Scientist: What is the target?

Colleague: A Fusarium protein with a tyrosinase copper-binding domain. The site combines helices, short strands and loops, and is rich in aromatic residues.

Scientist: The target sequence is MGRLEVLVPKLGPGAWDWTLDSKSVEDFENSPIFDAETGFGDNGVFIDISSWTNVTRQVSGRTGGGCVIDGPFAKGDFEVHAGPDNSTDYNPRCLSRDIAPEYGISKLNQTVVDWTLEAKDFFEFDQRVQGGASAESQGYHGGGHLAIGGSLGEMGDMYSSPGDPIFWLHHTNVDRLWDKWQRLDWPARKSDISGPDTQYAYPYDFFGDKEYKNITLAYVMDFGNLLPGRRYVTVEEAMDTQGERLCYTYE

The starting minibinder, our first reference, is SFRERIFDILAEAMRRTTSIVGGFASLARLDDEEDSNGDPVRVIIAAKQNPDSPFKYATLMQNKSGKLTMALSKSEEERDEVIENYLR

This is the structural model for those sequences.
């Protein structure tokens, strides 16, 4: 039994169930996920940005911004690198975090989850999960990103957030709640998918008046050469998260 | 060791993350490699299905000492070069 459910007592299989840590600021700050010896490490060093004029994310109650200094992802022990432009050069940097506990408990609590799970179809479910584009209007998807990433942390970056290992625990919990929502009306919800085929149409409105397509079961995902003999996966093939056949069959 | 356990947990999370909810979908593969000294290196590659992001791959690498690196890459070629450089 070598498993993710052992790492943090409150996590399921590889998921960060943030509702268990979102009952108070103290519970959030003391989350096992931040433990330096058994978890993913704690906050970055505080950087005061009150005089800055170019801050794109304004997250109330942020407490960090600099490099993580403890745990398995501390500066010197862990590197994140994203090649600038099309560079293939090795380009390491420290992981940054900017944890915002008051923000986190407001977005990640059980009341928010219960309300989200009451959605009657996928369109409404996804809108509740995503919320709006501002920090204040986020649902629990963006809420988890900004709770860890604040204004300056990697987890808050729209493109590079997978560079923080907590990203993967967060998204596993988002998946777990999608499965839970599907199971409330299964198998009808196995085929219930709708809305834009990109997050940039909603809630971020990158398209404005430009056209975008809606997601369908026939939507084709291109995973390159990761699967032997298979490049493409349809949304329909991914709709049963408990099946997970495509993700676990190629070991 | 602690860092080896952390790699295993993160690898499982990367394998289990198939979410279309949350703006992406991923698929992950675990590879066992060796560096230029013949020491083991563990590699897990997740492909992100998000056509609006420049980063198509996330690659977690762990050397024999347990040190971890997370690389974000824009293409298969860039990903493979990052891994190649890590294995030197």
């Amino acid at each position: 039994m070598g498993r993710l459910e052992v790492l943090v007592p409150k996590l399921g299989p590889g998921a960060w169930d943030w509702t268990l840590d979102s009952k108070s600021v103290e519970d959030f700050e003391n989350s096992p996920i931040f433990d330096a010896e058994t978890g993913f490490g704690d906050n970055g060093v505080f950087i005061d940005i009150s005089s800055w004029t170019n801050v794109t994310r304004q997250v109330s109650g942020r407490t960090g911004g600099g490099c993580v200094i403890d745990g398995p992802f501390a500066k010197g022990d862990f590197e994140v690198h994203a090649g600038p432009d099309n560079s293939t050069d090795y380009n390491p940097r420290c992981l940054s975090r900017d944890i915002a506990p008051e923000y986190g408990i407001s977005k990640l609590n059980q009341t928010v989850v219960d309300w989200t799970l009451e959605a009657k179809d996928f369109f409404e479910f996804d809108q509740r999960v995503q919320g709006g584009a501002s920090a204040e209007s986020q649902g629990y998807h963006g809420g988890g990103h900004l709770a860890i990433g604040g204004s300056l942390g990697e987890m808050g970056d729209m493109y590079s957030s997978p560079g923080d290992p907590i990203f993967w625990l967060h998204h596993t919990n988002v998946d777990r709640l999608w499965d839970k929502w599907q199971r409330l009306d299964w198998p009808a919800r196995k085929s219930d998918i709708s809305g834009p085929d990109t997050q940039y149409a909603y809630p971020y409105d990158f398209f404005g008046d430009k056209e975008y397509k809606n997601i369908t079961l026939a939507y084709v995902m291109d995973f390159g050469n990761l699967l032997p003999g298979r490049r493409y996966v349809t949304v329909e093939e991914a709709m049963d998260t408990q099946g997970e056949r495509l993700c676990y069959t190629y070991e | 060791s602690f860092r080896e356990r952390i790699f295993d947990i993160l690898a499982e999370a990367m394998r289990r993350t198939t979410s279309i909810v949350g703006g992406f979908a991923s698929l992950a593969r675990l590879d066992d490699e060796e560096d230029s000294n013949g020491d083991p290196v563990r590699v897990i590659i997740a492909a992100k299905q998000n056509p609006d992001s420049p980063f198509k791959y996330a690659t977690l690498m762990q050397n024999k000492s347990g040190k971890l690196t997370m690389a974000l890459s824009k293409s298969e070629e860039e990903r493979d070069e990052v891994i190649e450089n890590y294995l030197r």

Colleague: All structures here are computed, and the verdicts come from predicted interface scores, with no affinity measured.

Scientist: Take L27Y+E78P. Binder L27 rests against target F223, L227 and L246, and E78 against target T88.

Colleague: That is predicted to be deleterious. Y27 trades target L246 for L226, and P78 loses T88. Proline may also strain the binder's second helix, but either edit could be responsible.

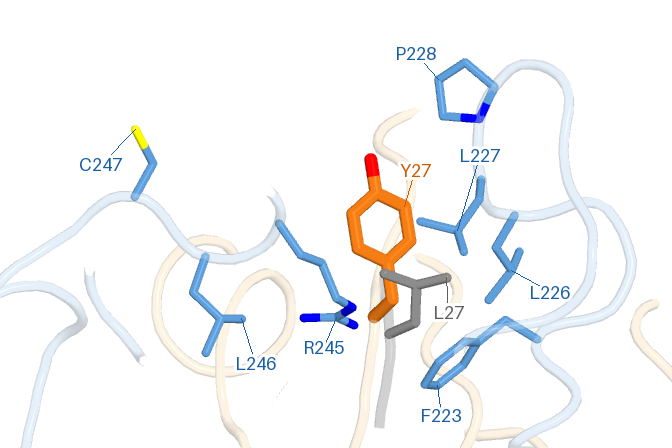
Binder edit L27Y near target F223, L226, L227 and L246, with the old side chain gray, the new one orange and target residues blue. Only one of the repeated predictions is pictured each time, with dashes for its possible hydrogen bonds; the text counts only contacts that most of the models share.

Scientist: And A13P+A58S? Both alanines touch target W168; A13 also meets target G14 and makes a backbone hydrogen bond to T172.

Colleague: The pair is expected to hurt. Both positions still reach W168, but P13 loses its other contacts. Proline, lacking an amide hydrogen, probably disturbs the first helix.

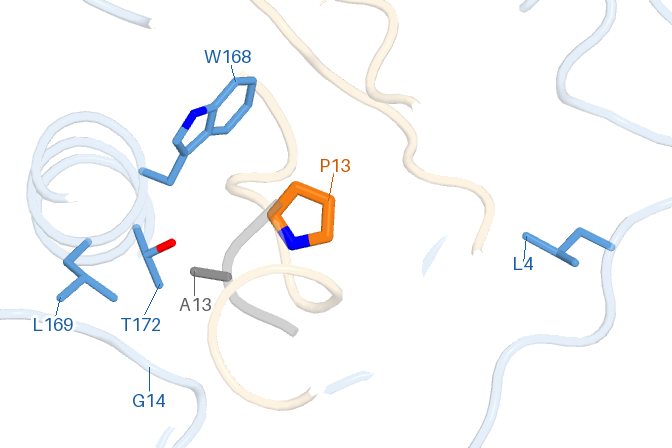
A13P near target G14, W168 and T172.

Scientist: What about R3H+R15W+G22Y+L27F? R3 forms a salt bridge with target D77, R15 touches Y248, G22's backbone bonds to H141, and L27 lies on its hydrophobic patch.

Colleague: This design is inferior by the score. F27 keeps its partners and Y22 reaches several more, but W15 only grazes target C247. The salt bridge and G22's hydrogen bond disappear, and the added bulk may not compensate.

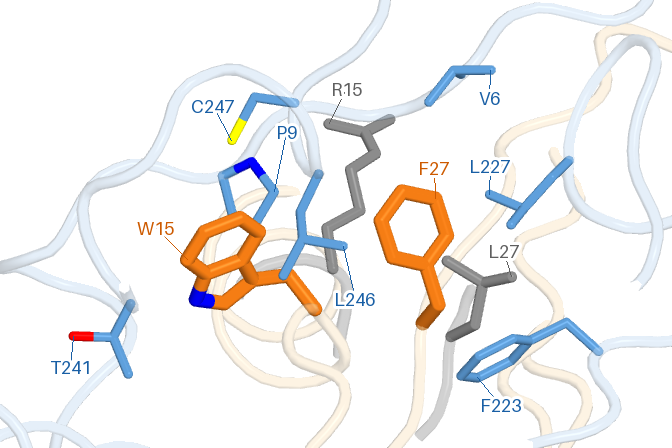
L27F and R15W near target F223, L227, L246 and C247.

Scientist: In E12K+F24Q, E12 starts against target L4, and F24 against F167 and H171.

Colleague: Together they are predicted to destabilize the complex. K12 moves to target P13, Q24 loses F167, and binder T17 loses its bond to target T172. A polar amide may suit this aromatic surface poorly.

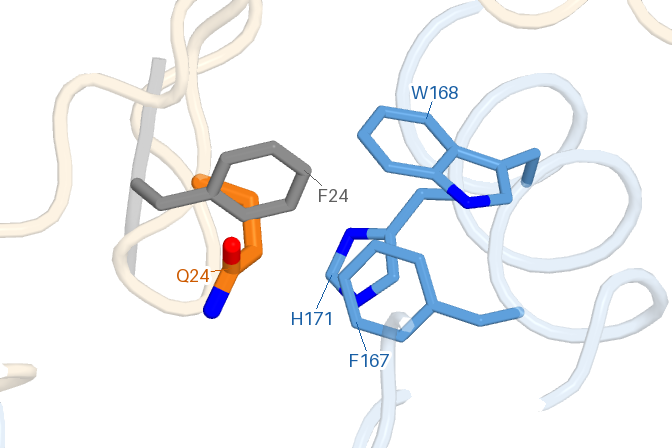
F24Q near target F167, W168 and H171.

Scientist: How does F2Y+L68N+E81L+N85P fare? F2 touches target E37, T38 and P72. L68 covers target F73 and F78, its backbone pairing with D77 and E79. E81 bonds to target T88, which N85 brushes.

Colleague: It is expected to reduce affinity. Y2 adds hydrogen bonds to the target backbone, but N68 loses the E79 pairing, and positions 81 and 85 lose T88. Asparagine against two phenylalanines and proline in a helix are both plausible costs.

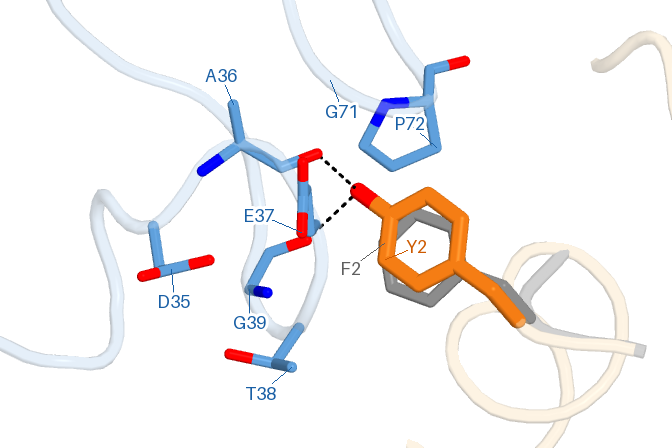
F2Y near target A36, E37, T38, G39 and P72.

Scientist: Consider R15E+R79Y. R15 leans on target Y248, and R79 hydrogen-bonds to N225.

Colleague: This is predicted to be beneficial and becomes the reference. E15 has no lasting contact, Y79 just brushes target L226, and binder R29 gains target L227 while losing its N225 bond. These contacts don't explain the improvement.

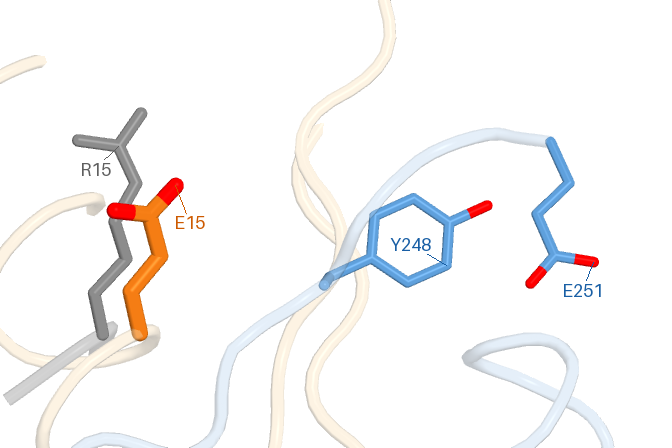
R15E near target Y248 and E251.

Scientist: What of Y57I+L72Y? Y57 skims target F223 and G224, while L72 sits against A82, S160 and P162.

Colleague: That is predicted to be strongly deleterious. I57 reaches target L226, and Y72 adds hydrogen bonds to the backbone of S160, P162 and G163. However, binder R29 loses target L226 and K48 loses P162. The larger Y72 might crowd its neighbors, or removing Y57 might unsettle the binder's sheet.

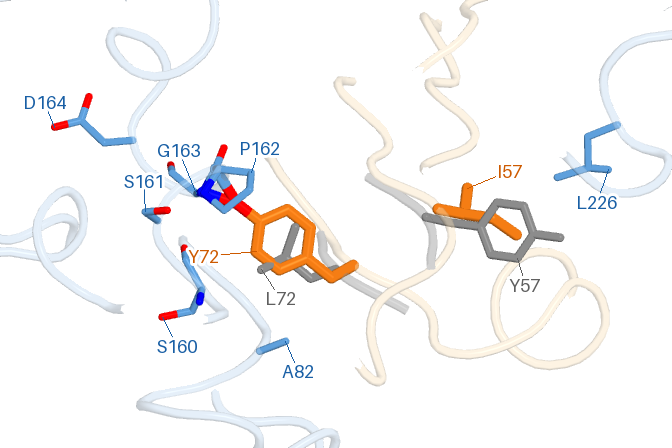
L72Y and Y57I near target S160, P162, G163 and L226.

Scientist: Then S19N+R29I+F55S+K74H? S19 bonds to target H171 and D175. R29 lies along L226 and L227, bonding to L226's backbone. F55 nestles among loop residues including A82, Y159 and S160, and K74 touches T88.

Colleague: The set is expected to hurt. H74 keeps T88, but N19 and I29 make no hydrogen bonds to the target, and S55 only grazes Y159. Losing the ring's broad coverage is one likely cost among several.

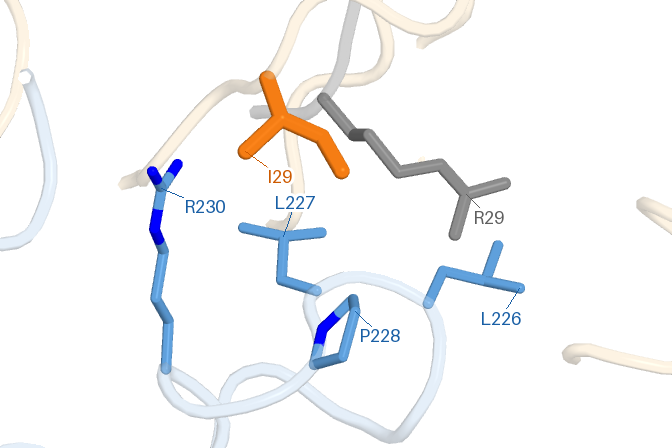
R29I near target L226, L227 and R230.

Scientist: And A47Y+F55E? A47 tucks against target F223 and L226, and F55 occupies those same loops.

Colleague: By the score, it is inferior. Y47 bonds to target D222's backbone but loses L226, and E55 makes no stable contact. As with serine, position 55 seems to miss its large nonpolar ring, though neither edit appears alone.

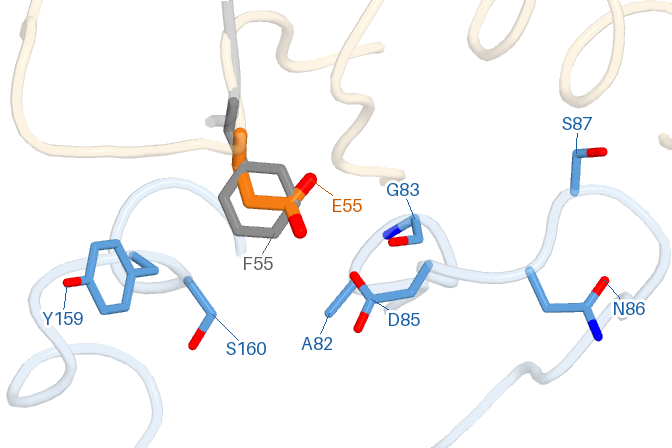
F55E near target A82, N86, Y159 and S160.

Scientist: Take F2Y+R5I. F2 touches target E37, T38 and P72; R5 has no regular partner.

Colleague: The pair is predicted to be neutral, so the reference stays. Y2 keeps its contacts and bonds to target G39's backbone, while I5 remains unengaged. Tyrosine looks tolerated, suggesting that the other edits caused the earlier setback involving F2Y.

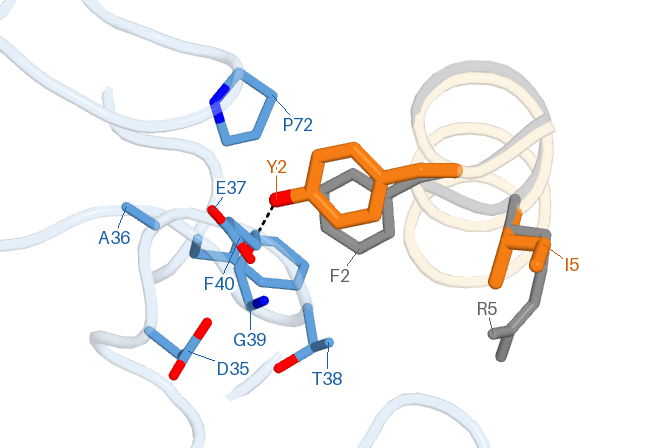
F2Y and R5I near target E37, T38, G39 and P72.

Scientist: What about F24I+R29V? F24 now touches target F167, W168 and H171, and R29 holds L226 and L227.

Colleague: These are predicted to destabilize the complex. I24 loses W168. V29 keeps both leucines and adds target Y250, but loses the hydrogen bond to L226. Isoleucine loses it too, so arginine may offer more than packing here.

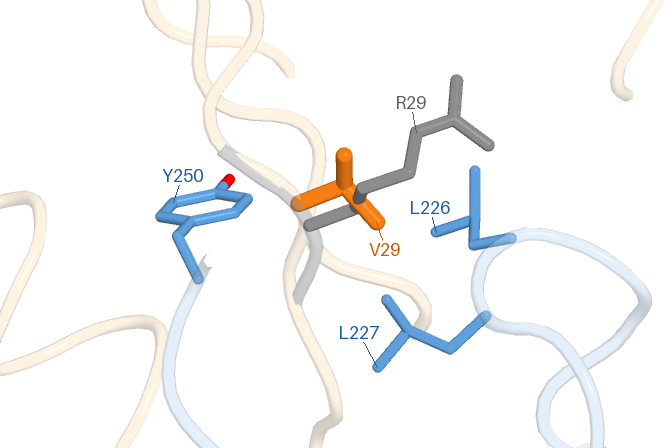
R29V near target L226, L227 and Y250.

Scientist: In I20L+F24K, I20 begins on target W178, and F24 on those three rings.

Colleague: Affinity is expected to fall. L20 keeps W178 and adds target I193, whereas K24 leaves the rings and merely skims H141 and Q199. A charge probably fits that aromatic patch badly.

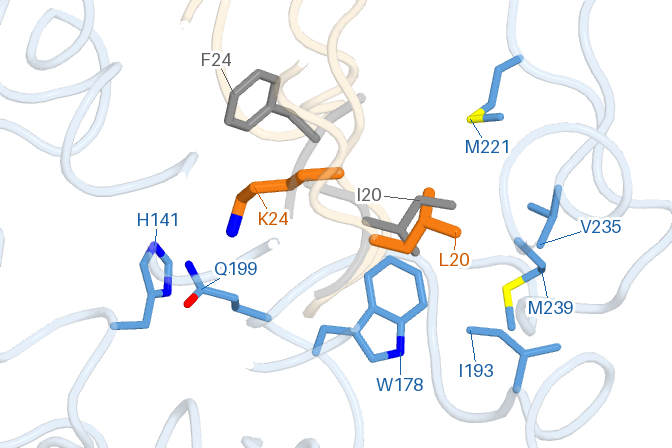
I20L and F24K near target H141, W178, I193 and Q199.

Scientist: How about E15R+T17S+L68M+T69V? E15 has no steady partner, and T17 touches target H171 and bonds to T172. L68 covers F73 and F78, pairing with D77's backbone, and T69 touches H81.

Colleague: This is predicted to stabilize the complex and becomes the reference. M68 keeps its partners and regains backbone pairing with target E79, and V69 keeps H81. R15 brushes target C247 and T249, and S17 only grazes D175. A better-seated strand may be the reason, but no edit is isolated.

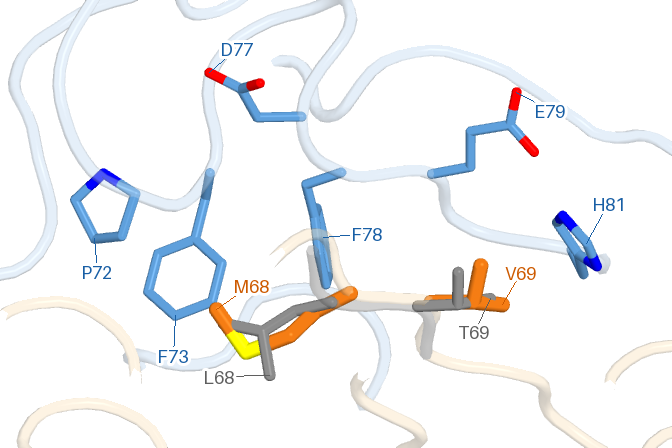
L68M and T69V near target F73, F78, E79 and H81.

Scientist: And T18N+K48F? T18 rests on target L246, and K48 on P162.

Colleague: The predicted effect is neutral, leaving the reference in place. N18 shifts to target R245, while F48 lightly touches P162, W168 and F223. The ring apparently finds no snug fit.

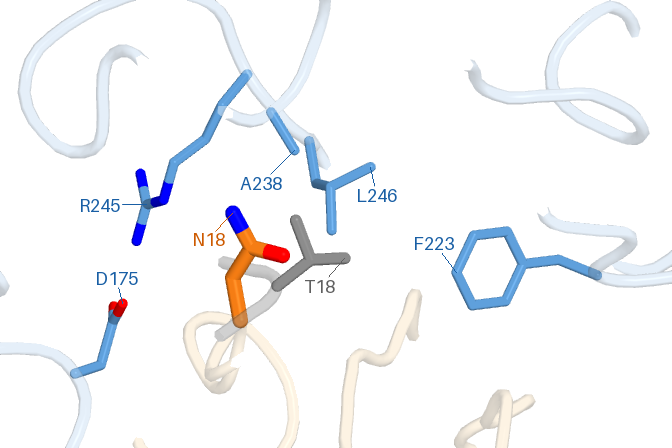
T18N near target D175, R245 and L246.

Scientist: What about T18N+A47P? T18 again starts on target L246, and A47 on F223 and L226.

Colleague: That is expected to hurt badly. N18's backbone bonds to target D175, but the binder shifts position, P47 loses both partners, and R29 loses L226. Since T18N is tolerated alongside K48F, proline disrupting the binder's second strand is the likelier cause.

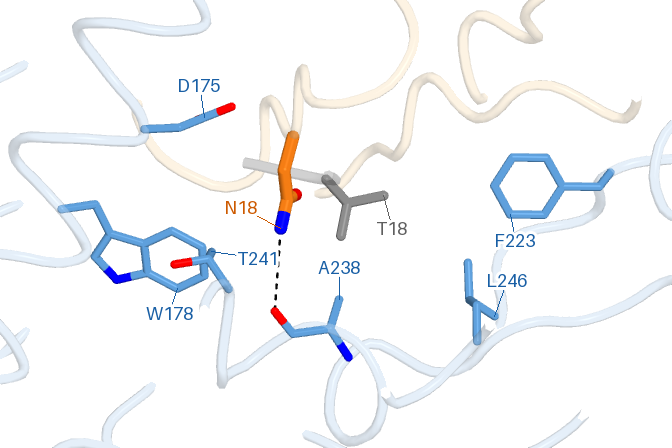
T18N near target D175, W178 and L246.

Scientist: Consider F24V+P51E. F24 touches target F167, W168 and H171; P51 skims D197 and Y219.

Colleague: The score is about level, so the reference stands. V24 keeps F167 and H171, E51 is unengaged, and binder I20 and V21 gain hydrophobic contacts. Position 24 can evidently do without a ring. Isoleucine keeps the same partners, which casts suspicion on R29V in that earlier pair.

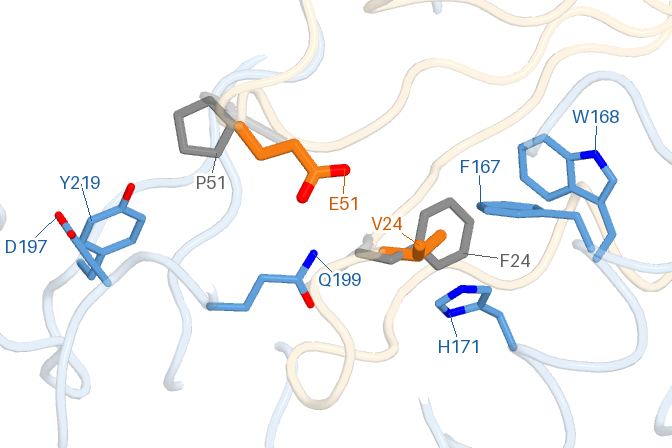
F24V and P51E near target F167, H171, D197 and Y219.

Scientist: And R16H+F24L+S26D+L27N? R16 touches target T172, F24 the three rings, and L27 both F223 and L227. S26 brushes W168, F223 and L246.

Colleague: This is predicted to be deleterious. H16 moves to target P13, L24 leaves the rings, D26 only grazes F223, and N27 loses it. Binder V21 also loses target F125 and W178. Polar side chains on this hydrophobic face may dislodge the neighboring loop.

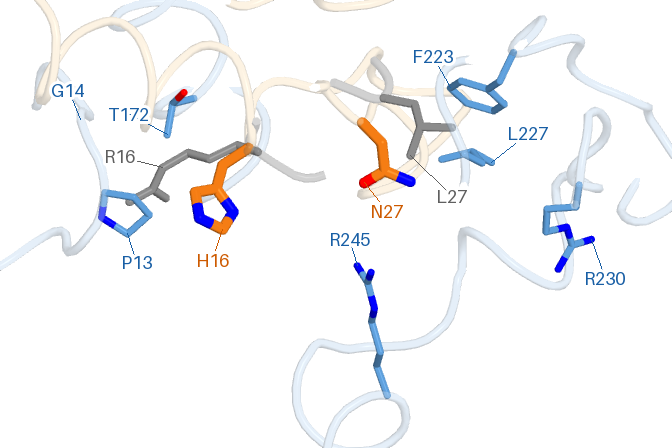
R16H and L27N near target P13, T172, F223 and L227.

Scientist: Which design is best overall?

Colleague: The one carrying T17S+L68M+T69V+R79Y, with R15 restored. It is superior to the start by the score, and its predicted interface is confident. Its sequence is SFRERIFDILAEAMRRSTSIVGGFASLARLDDEEDSNGDPVRVIIAAKQNPDSPFKYATLMQNKSGKMVMALSKSEEEYDEVIENYLR

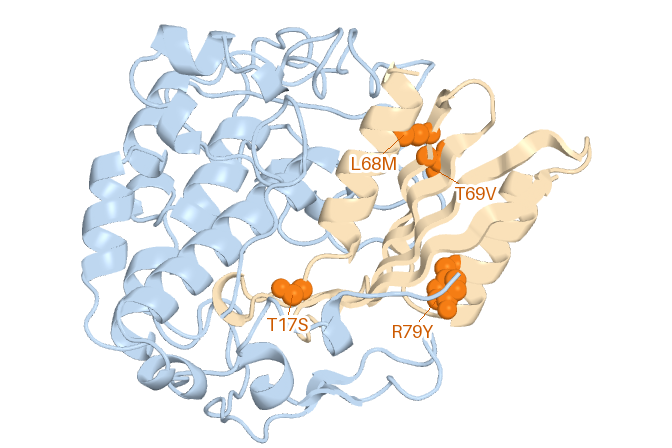
The final complex, with the target pale blue, the binder pale orange and side chains that differ from the start as orange spheres.

Scientist: So what does this target want from a binder?

Colleague: The predictions favor broad nonpolar coverage. Binder I6, L10 and M14 cover target F40, F73 and W168, and I20 and V21 cover W178, although several of these are never varied. Binder L27 and a small A47 suit target F223, with R29 bonding to L226's backbone. Position 55 favors phenylalanine against the loops around target Y159, and position 24 accepts phenylalanine or valine beside F167 and H171. Binder M68, V69 and M70 form a nonpolar strand along target residues 77 to 81, with L72 on P162.

They disfavor proline in the binder's helices and strands, polar replacements at 24, 27, 55 and 68, and Y57I+L72Y. Since edits come in groups, these preferences are inferences, and extra hydrogen bonds alone don't ensure a better prediction.